Nanobody substitutions against a YlbF family regulator

The target is a YlbF family regulator from a Lachnospiraceae bacterium.

Target sequence: MLSDTLTKTARAVSEAIRQTQEYKDYIGQKKLVRANRETSHLIERARYIQEKLMEIPENDRNSDYADSLQDEYEELTENTAVYDYIRAESLYMTMVQETIGTIVEDIDIEL

Starting nanobody binder, numbered sequentially along its chain: DVQLQASGGGSVQAGGSLRLSCVASQNLDNFLMLGWYRQVPGSQRERVALILLRLTFYAGSVEGRFTISRDNAKNSIYLQMNNLKPEDSAVYYCRAAGRRGYWGQGTQVTVSS

Predicted starting complex, target first:
């Protein structure tokens, strides 16, 4: 259970995140995608491919499987609505990861 | 639109090294994928190296010898090519996949025995 101070501070960080341009752009893109079933399906496929590419061990990244996933991802992202969503999502997740990294760096957690 | 200018090609003996450069007219963070491709006359263009999802991917024929990298401050993508072989001879093209796929003009690499 977090202390009251830590809880309040953590929620303040969440509020700050919601004020970023990255968050606003991502939320806007999520709404557009939810309103368009075809685009939603293409993004679900793109997410699946992202997950599979990230699961491939470094030694297997030159496989025919990895190559076919790269080809399909390229095709999916030629769709502008898919591209805009994925770019907005990527920028948002990067900002969140950097925020978390800053917290970890300053509190002497060893990795 | 995006302009990509590839350079750094040339002639080298087998076993040698070259470093290709590609300068983009925009910040590299605007692109989901950055890569190098090569083409021998009469063949289809093949993907040699790719940066995607902060990971790097290489064709099997160049793995361990080639390294793709980026320098956001210079809007530049690089291909370090070591231990070059005659079969690496080709025109090398950089690619940046933004809202559209953009290609550089190409730079010739020739590796002699």
């Amino acid at each position: 259970m977090l202390s009251d101070t830590l809880t309040k501070t953590a929620r303040a960080v969440s509020e700050a995140i919601r004020q970023t341009q990255e968050y606003k752009d991502y939320i806007g893109q999520k709404k557009l995608v939810r309103a368009n079933r075809e685009t939603s399906h293409l993004i679900e496929r793109a997410r699946y491919i992202q997950e599979k590419l990230m699961e491939i061990p470094e030694n297997d990244r030159n496989s025919d499987y990895a190559d076919s996933l790269q080809d399909e991802y390229e095709e999916l992202t030629e769709n502008t609505a898919v591209y805009d969503y994925i770019r907005a999502e990527s920028l948002y997740m990067t900002m969140v990861q950097e925020t978390i990294g800053t917290i970890v760096e300053d509190i002497d957690i060893e990795l | 639109d995006v302009q990509l200018q590839a350079s750094g090609g040339g002639s080298v003996q087998a076993g040698g090294s070259l470093r290709l450069s590609c300068v983009a007219s925009q910040n590299l963070d605007n692109f989901l994928m950055l890569g190098w491709y090569r083409q021998v006359p009469g063949s289809q263009r093949e993907r040699v190296a790719l940066i995607l999802l902060r990971l790097t991917f290489y064709a099997g024929s160049v793995e361990g010898r080639f390294t793709i990298s980026r320098d956001n401050a210079k809007n530049s993508i690089y291909l370090q090519m070591n231990n070059l072989k005659p079969e690496d001879s080709a025109v090398y093209y950089c690619r940046a996949a933004g809202r559209r796929g953009y290609w550089g003009q190409g730079t010739q690499v020739t590796v002699s025995s």

Every structure and binding effect described here is computed rather than measured.

Q: The binder's Met33, in CDR1, rests against target Tyr73 and Glu74. Does changing methionine 33 to leucine do anything to binding?

A: Yes, it is predicted to weaken it, and the starting sequence remains the working design. The mutant cannot be placed reliably on the target. Branched leucine may fit poorly where slender, flexible methionine lies.

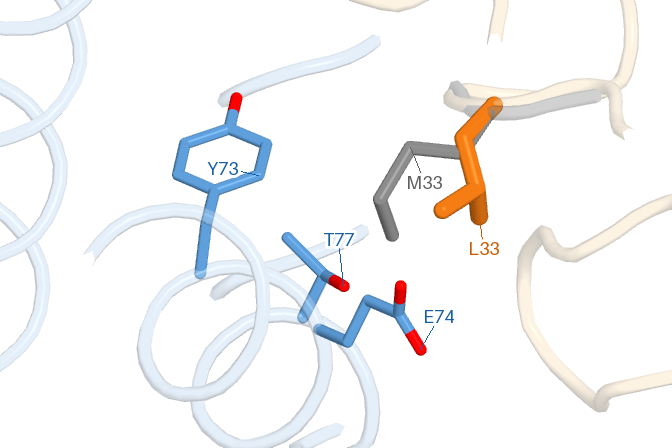
Methionine 33 to leucine, with the old side chain in gray, the new one in orange, and target Tyr73, Glu74 and Thr77 in blue. Only one of the repeated predictions is pictured each time, with dashes for its possible hydrogen bonds; the description keeps to bonds found in a majority of the models.

Q: The binder's Leu32, also in CDR1, nestles among target Thr77, Tyr83 and Ile86. Verdict on leucine 32 to lysine?

A: Detrimental, by prediction, so leucine stays. No dependable bound arrangement emerges, plausibly because this largely nonpolar patch cannot repay a charged group for the water it loses.

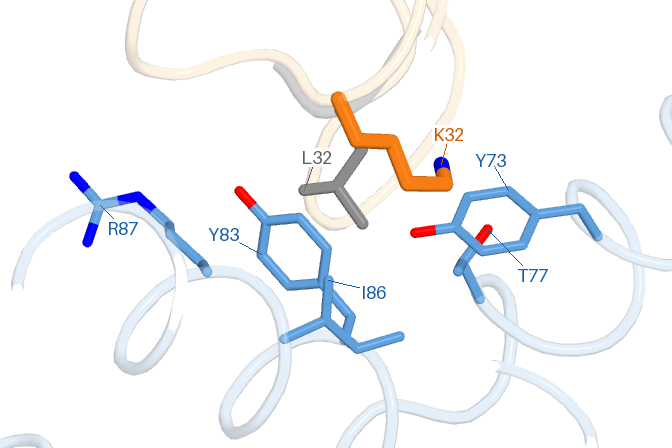
Leucine 32 to lysine, near target Thr77, Tyr83 and Ile86.

Q: In CDR3, binder Arg95 forms a salt bridge with target Glu74. Is arginine 95 to phenylalanine likely to make the binder stickier?

A: No, predicted binding is about unchanged, and arginine stays. The new ring lies against Glu74, suggesting that packing can stand in for the salt bridge, or that the bridge adds little.

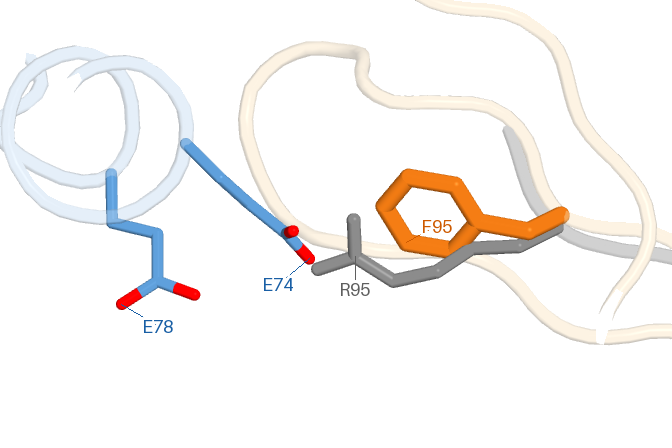
Arginine 95 to phenylalanine, beside target Glu74 and Glu78.

Q: Binder Leu50, in CDR2, leans on target Gln70. Does leucine 50 to methionine affect binding at all?

A: Not really, it is computed to be neutral and is not kept. Methionine only grazes Gln70, so close packing here probably contributes little.

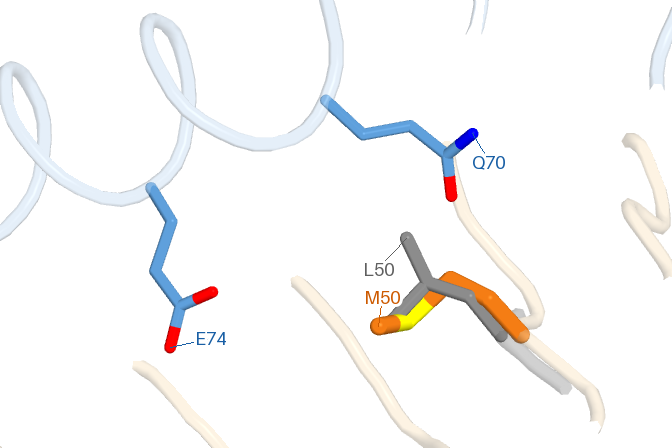
Leucine 50 to methionine, beside target Gln70 and Glu74.

Q: Binder Phe31, in CDR1, just brushes target Tyr83. Verdict on phenylalanine 31 to serine?

A: Neutral in the prediction, so the working design stands. Serine skims target Ile86, Arg87 and Ser90. Binder Asn30 loses its backbone hydrogen bond to target Tyr83, and binder Leu32 leaves target Thr77 and Ile86. The contacts do not explain why these losses are tolerated.

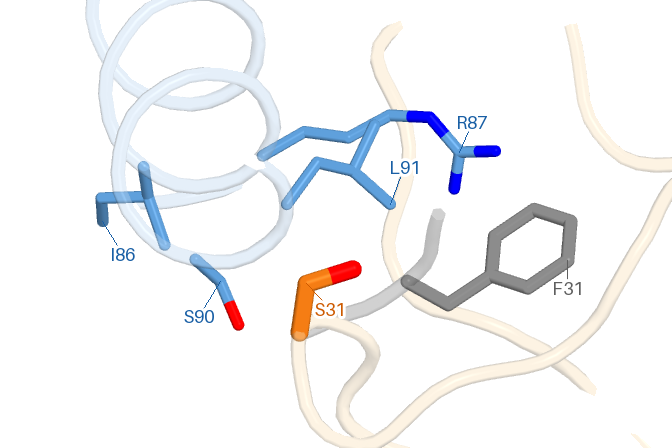
Phenylalanine 31 to serine, with the old binder laid onto the new pose near target Ile86, Arg87 and Ser90.

Q: Binder Leu32 touches target Thr77, Tyr83 and Ile86, while Leu52 in CDR2 meets target Leu53 and Tyr73. Are leucine 32 to serine and leucine 52 to isoleucine together likely to make the binder stickier?

A: No, it is predicted to be less sticky, and both are dropped. The mutant has no trustworthy placement. Serine may leave the nonpolar patch uncovered, but isoleucine's different branching could also matter.

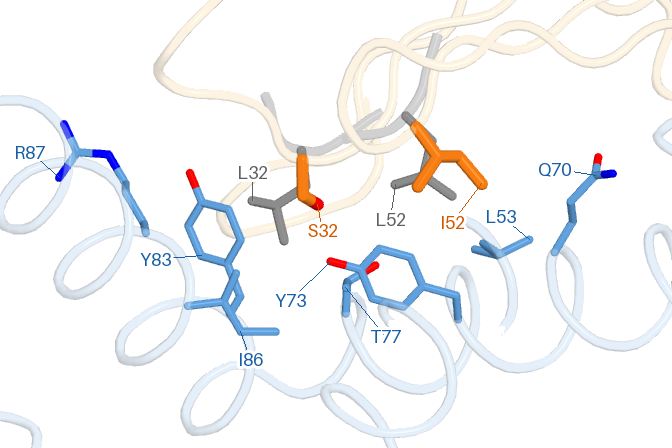
Leucine 32 to serine and leucine 52 to isoleucine, near target Leu53, Tyr73, Tyr83 and Ile86.

Q: Binder Leu32 occupies that same patch, and binder Leu50 contacts target Gln70. Does pairing leucine 32 to phenylalanine with leucine 50 to tryptophan do anything to binding?

A: Yes, it weakens predicted binding, so both leucines remain. The model finds no convincing complex. Either larger ring could crowd the interface, and this mutant cannot separate their effects.

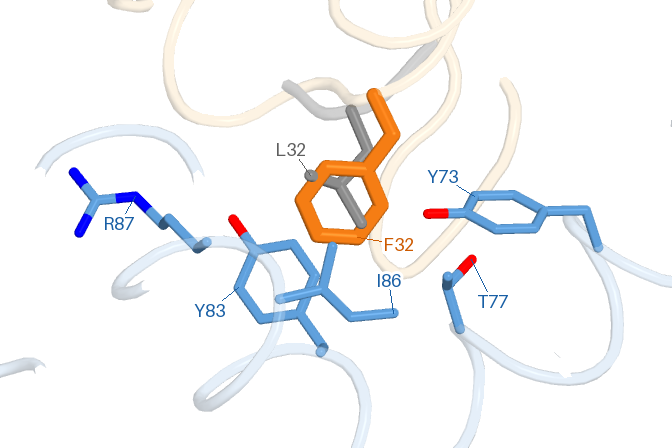
Leucine 32 to phenylalanine, among target Tyr73, Thr77, Tyr83 and Ile86.

Q: Binder Asn30, in CDR1, hydrogen-bonds to target Arg87 and, through its backbone, to target Tyr83. Binder Leu53, in CDR2, touches the target's Gln50 and Leu53. Verdict on asparagine 30 to phenylalanine plus leucine 53 to methionine?

A: Beneficial, by prediction, and this mutant becomes the working design. Phe30 keeps only the backbone bond, and Met53 only the Gln50 contact. Binder Asp29 gains a backbone hydrogen bond to target Arg87, while target Glu74 trades its bonds with binder Tyr37 and Arg47 for contact with binder Ala97. This resettling may underlie the gain, but neither substitution can be credited alone.

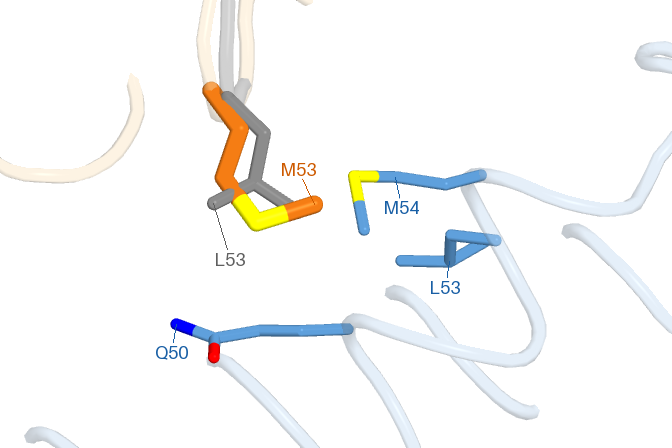
Leucine 53 to methionine, beside target Gln50, Leu53 and Met54.

Q: Binder Arg99, in CDR3, lies against target Tyr83, forms a salt bridge with target Asp84 and shares a backbone-to-backbone hydrogen bond with target Thr77. Is arginine 99 to asparagine likely to make the binder stickier?

A: Yes, it is predicted to be stickier, and Asn99 joins the working design. Only the Tyr83 contact survives, so the contacts do not explain the gain. A shorter side chain may be easier to accommodate.

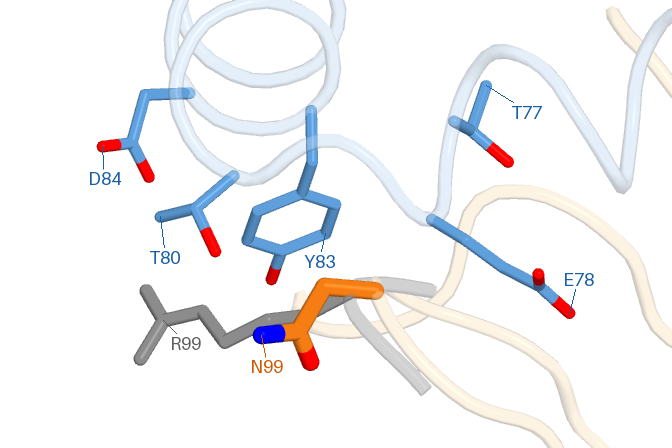
Arginine 99 to asparagine, near target Thr77, Tyr83 and Asp84.

Q: Binder Phe30 holds target Tyr83 through a backbone hydrogen bond. Does phenylalanine 30 to aspartate do anything to binding?

A: Yes, it strengthens computed binding and is carried forward. Asp30 keeps that bond and adds a salt bridge with target Arg87, likely helping by giving the arginine a polar partner. Binder Asn99 also gains hydrogen bonds to target Thr80 and the backbone of target Thr77 and Glu78.

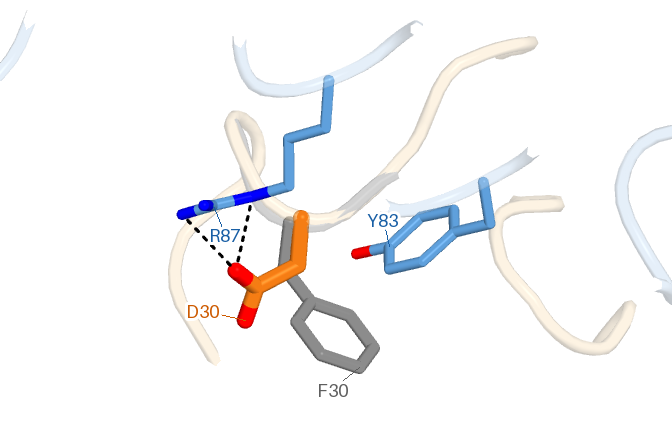
Phenylalanine 30 to aspartate, beside target Tyr83 and Arg87.

Q: Binder Asp30 now pairs with target Arg87 and bonds to target Tyr83. Verdict on aspartate 30 to asparagine, the starting residue?

A: Neutral, as modelled, so aspartate stays. Asparagine keeps the backbone bond and replaces the salt bridge with a hydrogen bond. A polar partner for Arg87 seems to matter more than a full charge.

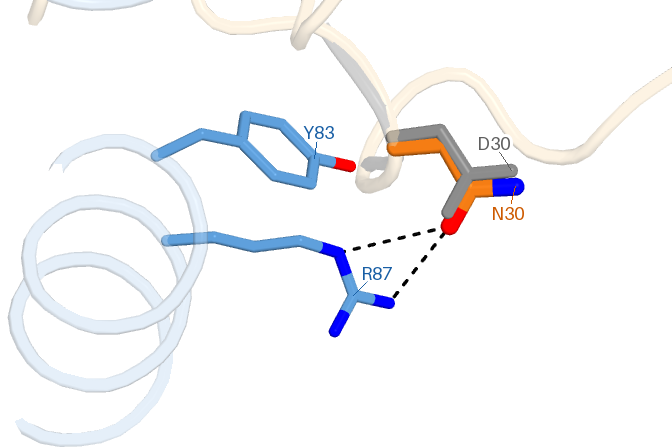
Aspartate 30 to asparagine, beside target Tyr83 and Arg87.

Q: Binder Leu32 now sits against target Thr77, Tyr83, Ile86 and Arg87, and binder Met33 against target Gln70, Tyr73 and Glu74. Are leucine 32 to glycine and methionine 33 to isoleucine likely to make the binder stickier?

A: No, it is predicted to be far less sticky, and neither is kept. Its position on the target becomes uncertain. Glycine removes a side chain and loosens the backbone, while isoleucine adds branching next door, and either could spoil the loop's fit.

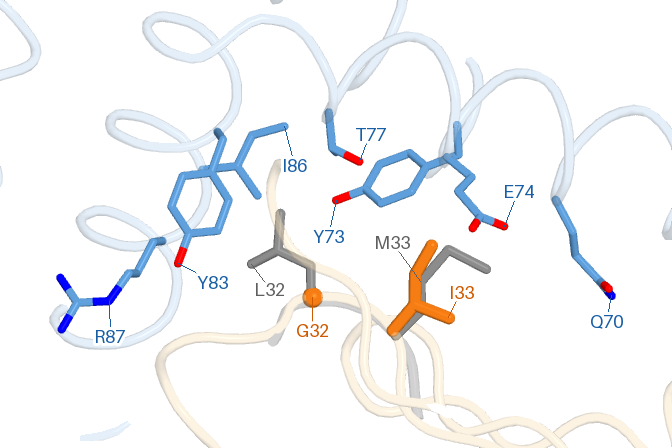
Leucine 32 to glycine and methionine 33 to isoleucine, near target Tyr73, Glu74, Tyr83 and Ile86.

Q: Binder Phe57, in CDR2, presses against target Leu53 and Arg61. Does phenylalanine 57 to tyrosine affect binding at all?

A: Yes, it is expected to weaken it, so phenylalanine stays. Tyrosine keeps the Arg61 contact but loses target Leu53. Its added hydroxyl may shift the ring away from that nonpolar neighbor.

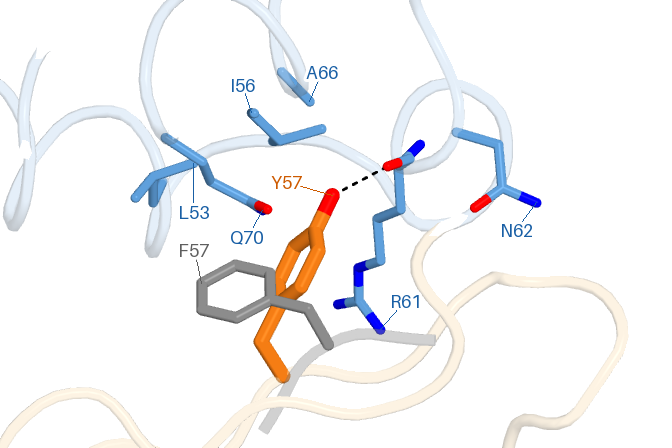
Phenylalanine 57 to tyrosine, near target Leu53, Arg61 and Gln70.

Q: Binder Leu55, in CDR2, rests on target Met54. Verdict on leucine 55 to asparagine?

A: Beneficial in the prediction, and Asn55 enters the working design. It still touches Met54, so the gain may be indirect. In the binder's framework, Tyr37 gains a hydrogen bond to target Gln70, and Arg47 gains one to the backbone of target Arg61 while losing its salt bridge with target Asp71. Binder Leu52 also reaches target Gln50.

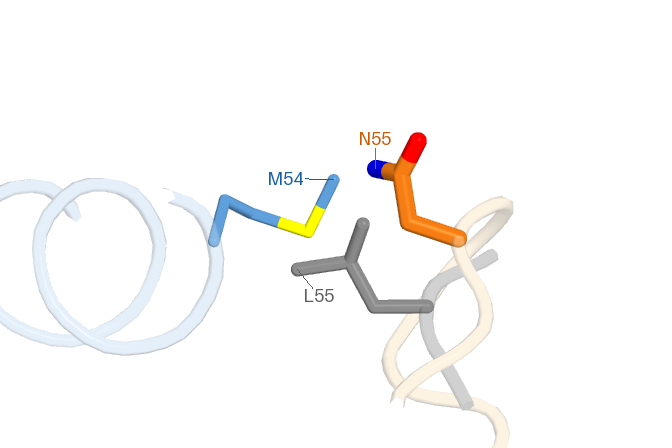
Leucine 55 to asparagine, beside target Met54.

Q: Binder Leu32 still contacts target Thr77, Tyr83, Ile86 and Arg87. Is leucine 32 to phenylalanine, on its own, likely to make the binder stickier?

A: No, it is computed to be much less sticky, and leucine stays. The ring keeps those neighbors and adds target Tyr73, while binder Arg47 gains contacts with target Gln70 and Asp71. However, binder Asp29 loses target Arg87 and Leu91, and binder Tyr37 loses its bond to Gln70. The extra bulk probably displaces other parts of the interface, so touching more residues need not mean fitting better.

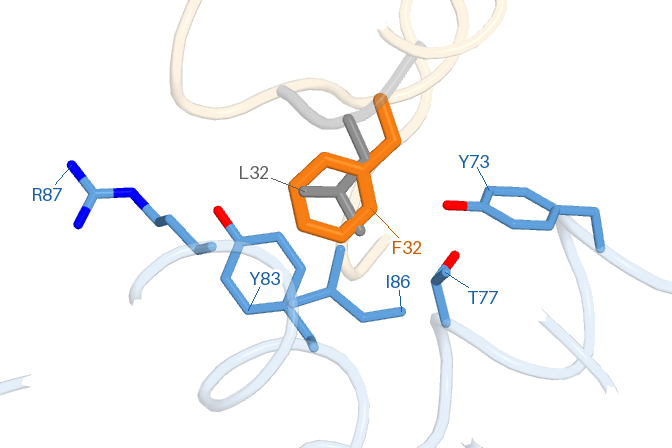
Leucine 32 to phenylalanine, among target Tyr73, Thr77, Tyr83, Ile86 and Arg87.

Q: Binder Arg95 pairs with target Glu74, while binder Asn99 touches target Tyr83 and hydrogen-bonds to target Thr77, Glu78 and Thr80. Does arginine 95 to histidine with asparagine 99 to threonine do anything to binding?

A: Yes, it greatly weakens predicted binding, and both are dropped. His95 hydrogen-bonds to Glu74, and Thr99 retains only the Tyr83 contact. Since position 95 tolerates phenylalanine in an earlier mutant, the lost bonds at 99 are the likelier cause, though neither substitution is tested alone.

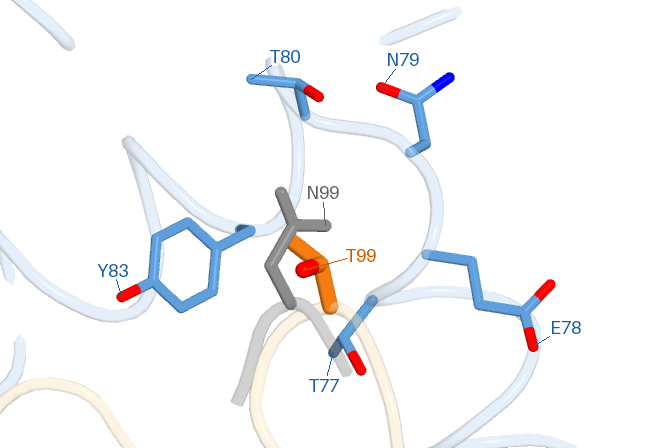
Asparagine 99 to threonine, near target Thr77, Glu78, Thr80 and Tyr83.

Q: Binder Leu32 spans target Thr77, Tyr83, Ile86 and Arg87. Verdict on leucine 32 to proline?

A: Detrimental, as modelled, so the working design stands. Proline reaches only Tyr83 and Ile86. Although nonpolar, it is probably too compact to cover the patch, and it may also constrain the loop.

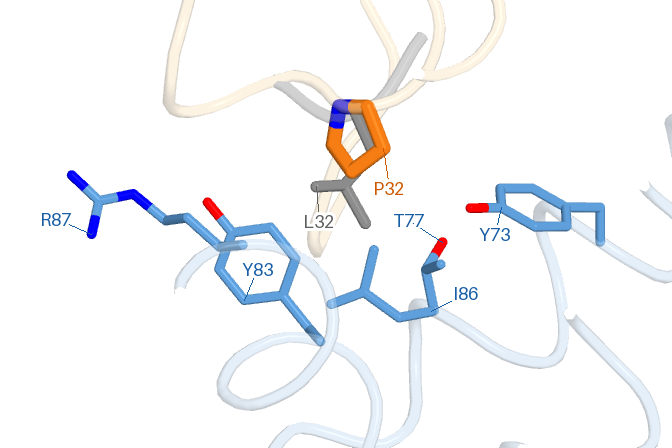
Leucine 32 to proline, near target Thr77, Tyr83, Ile86 and Arg87.

Q: Binder Asn99 lies on target Tyr83 and bonds to target Thr80 and the backbone of target Thr77 and Glu78. Is asparagine 99 to glutamate likely to make the binder stickier?

A: No, it is predicted to be far less sticky, and asparagine stays. Glutamate finds no lasting contact and the binder shifts. Binder Asp30, Tyr37 and Arg47 gain hydrogen bonds, but binder Asp29, Leu32 and Met33 each lose some packing. Glutamate's side chain cannot donate hydrogen bonds to backbone carbonyls, and nearby target Glu78 may repel it.

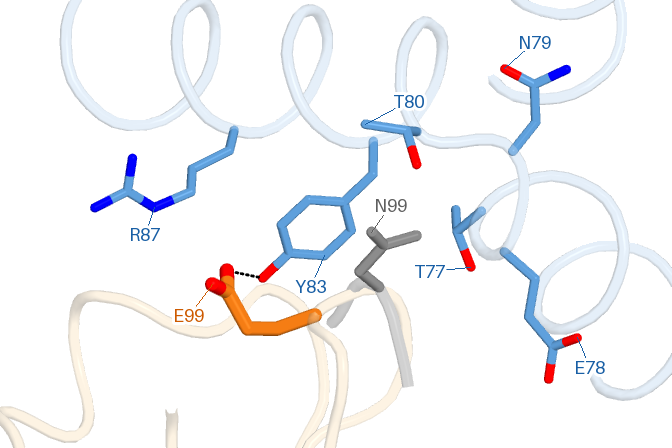
Asparagine 99 to glutamate, near target Thr77, Glu78, Thr80 and Tyr83.

Q: Binder Leu32 sits among target Thr77, Tyr83, Ile86 and Arg87, while Arg54 in CDR2 only skims target Met93, Thr94 and Gln97. Does leucine 32 to arginine with arginine 54 to lysine do anything to binding?

A: Yes, it sharply weakens computed binding, and neither is kept. No reliable complex emerges. A charge at 32 is the likelier cause, given the effect of lysine there, but position 54 may contribute.

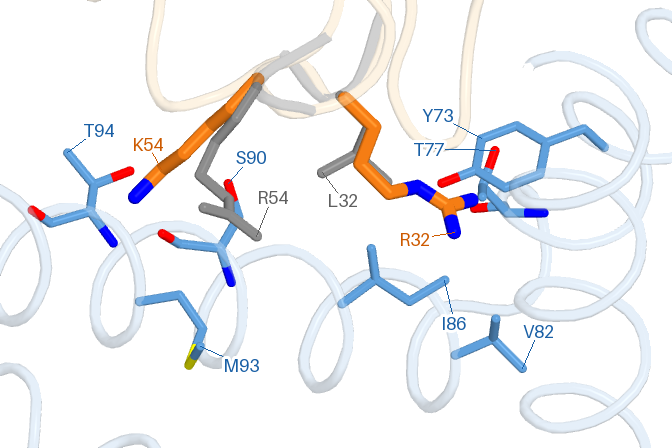
Leucine 32 to arginine and arginine 54 to lysine, with the mutant laid onto the earlier design's pose near target Thr77, Ile86, Met93 and Thr94.

The best design overall carries asparagine 30 to aspartate, leucine 53 to methionine, leucine 55 to asparagine and arginine 99 to asparagine. It is predicted to bind far better than the start, and its interface is modelled with confidence.

Final sequence: DVQLQASGGGSVQAGGSLRLSCVASQNLDDFLMLGWYRQVPGSQRERVALILMRNTFYAGSVEGRFTISRDNAKNSIYLQMNNLKPEDSAVYYCRAAGNRGYWGQGTQVTVSS

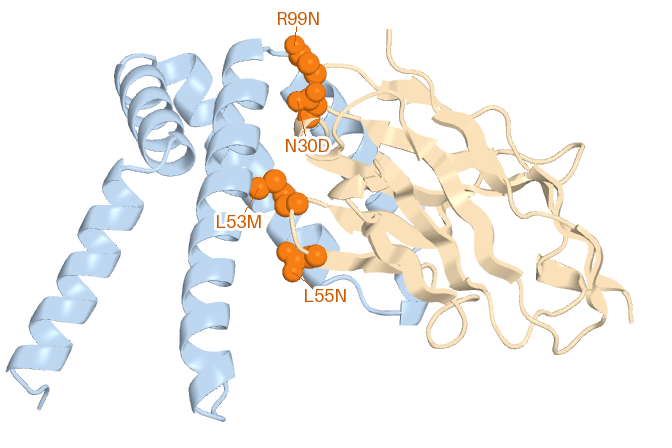
The whole final complex, with the target pale blue, the binder pale orange and the side chains that differ from the start as orange spheres.

The predictions favor a binder whose CDR1 fits the target's helical surface closely. Position 32 wants a medium-sized nonpolar side chain against target Thr77, Tyr83, Ile86 and Arg87, and no replacement tried matches leucine. Position 33 favors flexible methionine, and position 30 favors aspartate or asparagine facing target Arg87. In CDR3, position 99 favors asparagine, whose amide can bond to the target's backbone at the end of a helix.

In CDR2, the predictions favor asparagine at 55 and phenylalanine over tyrosine at 57. Binder Met53 ends up against target Ile86 and Ser90, though its own contribution is untested. Framework Tyr37 and Arg47 supply polar contacts around target Gln70, while binder positions 31, 50 and 95 each tolerate the substitution tried there alone. The computed results argue against charge, aromatic bulk or shorter side chains at 32, branching at 33, and glutamate or, less certainly, threonine at 99.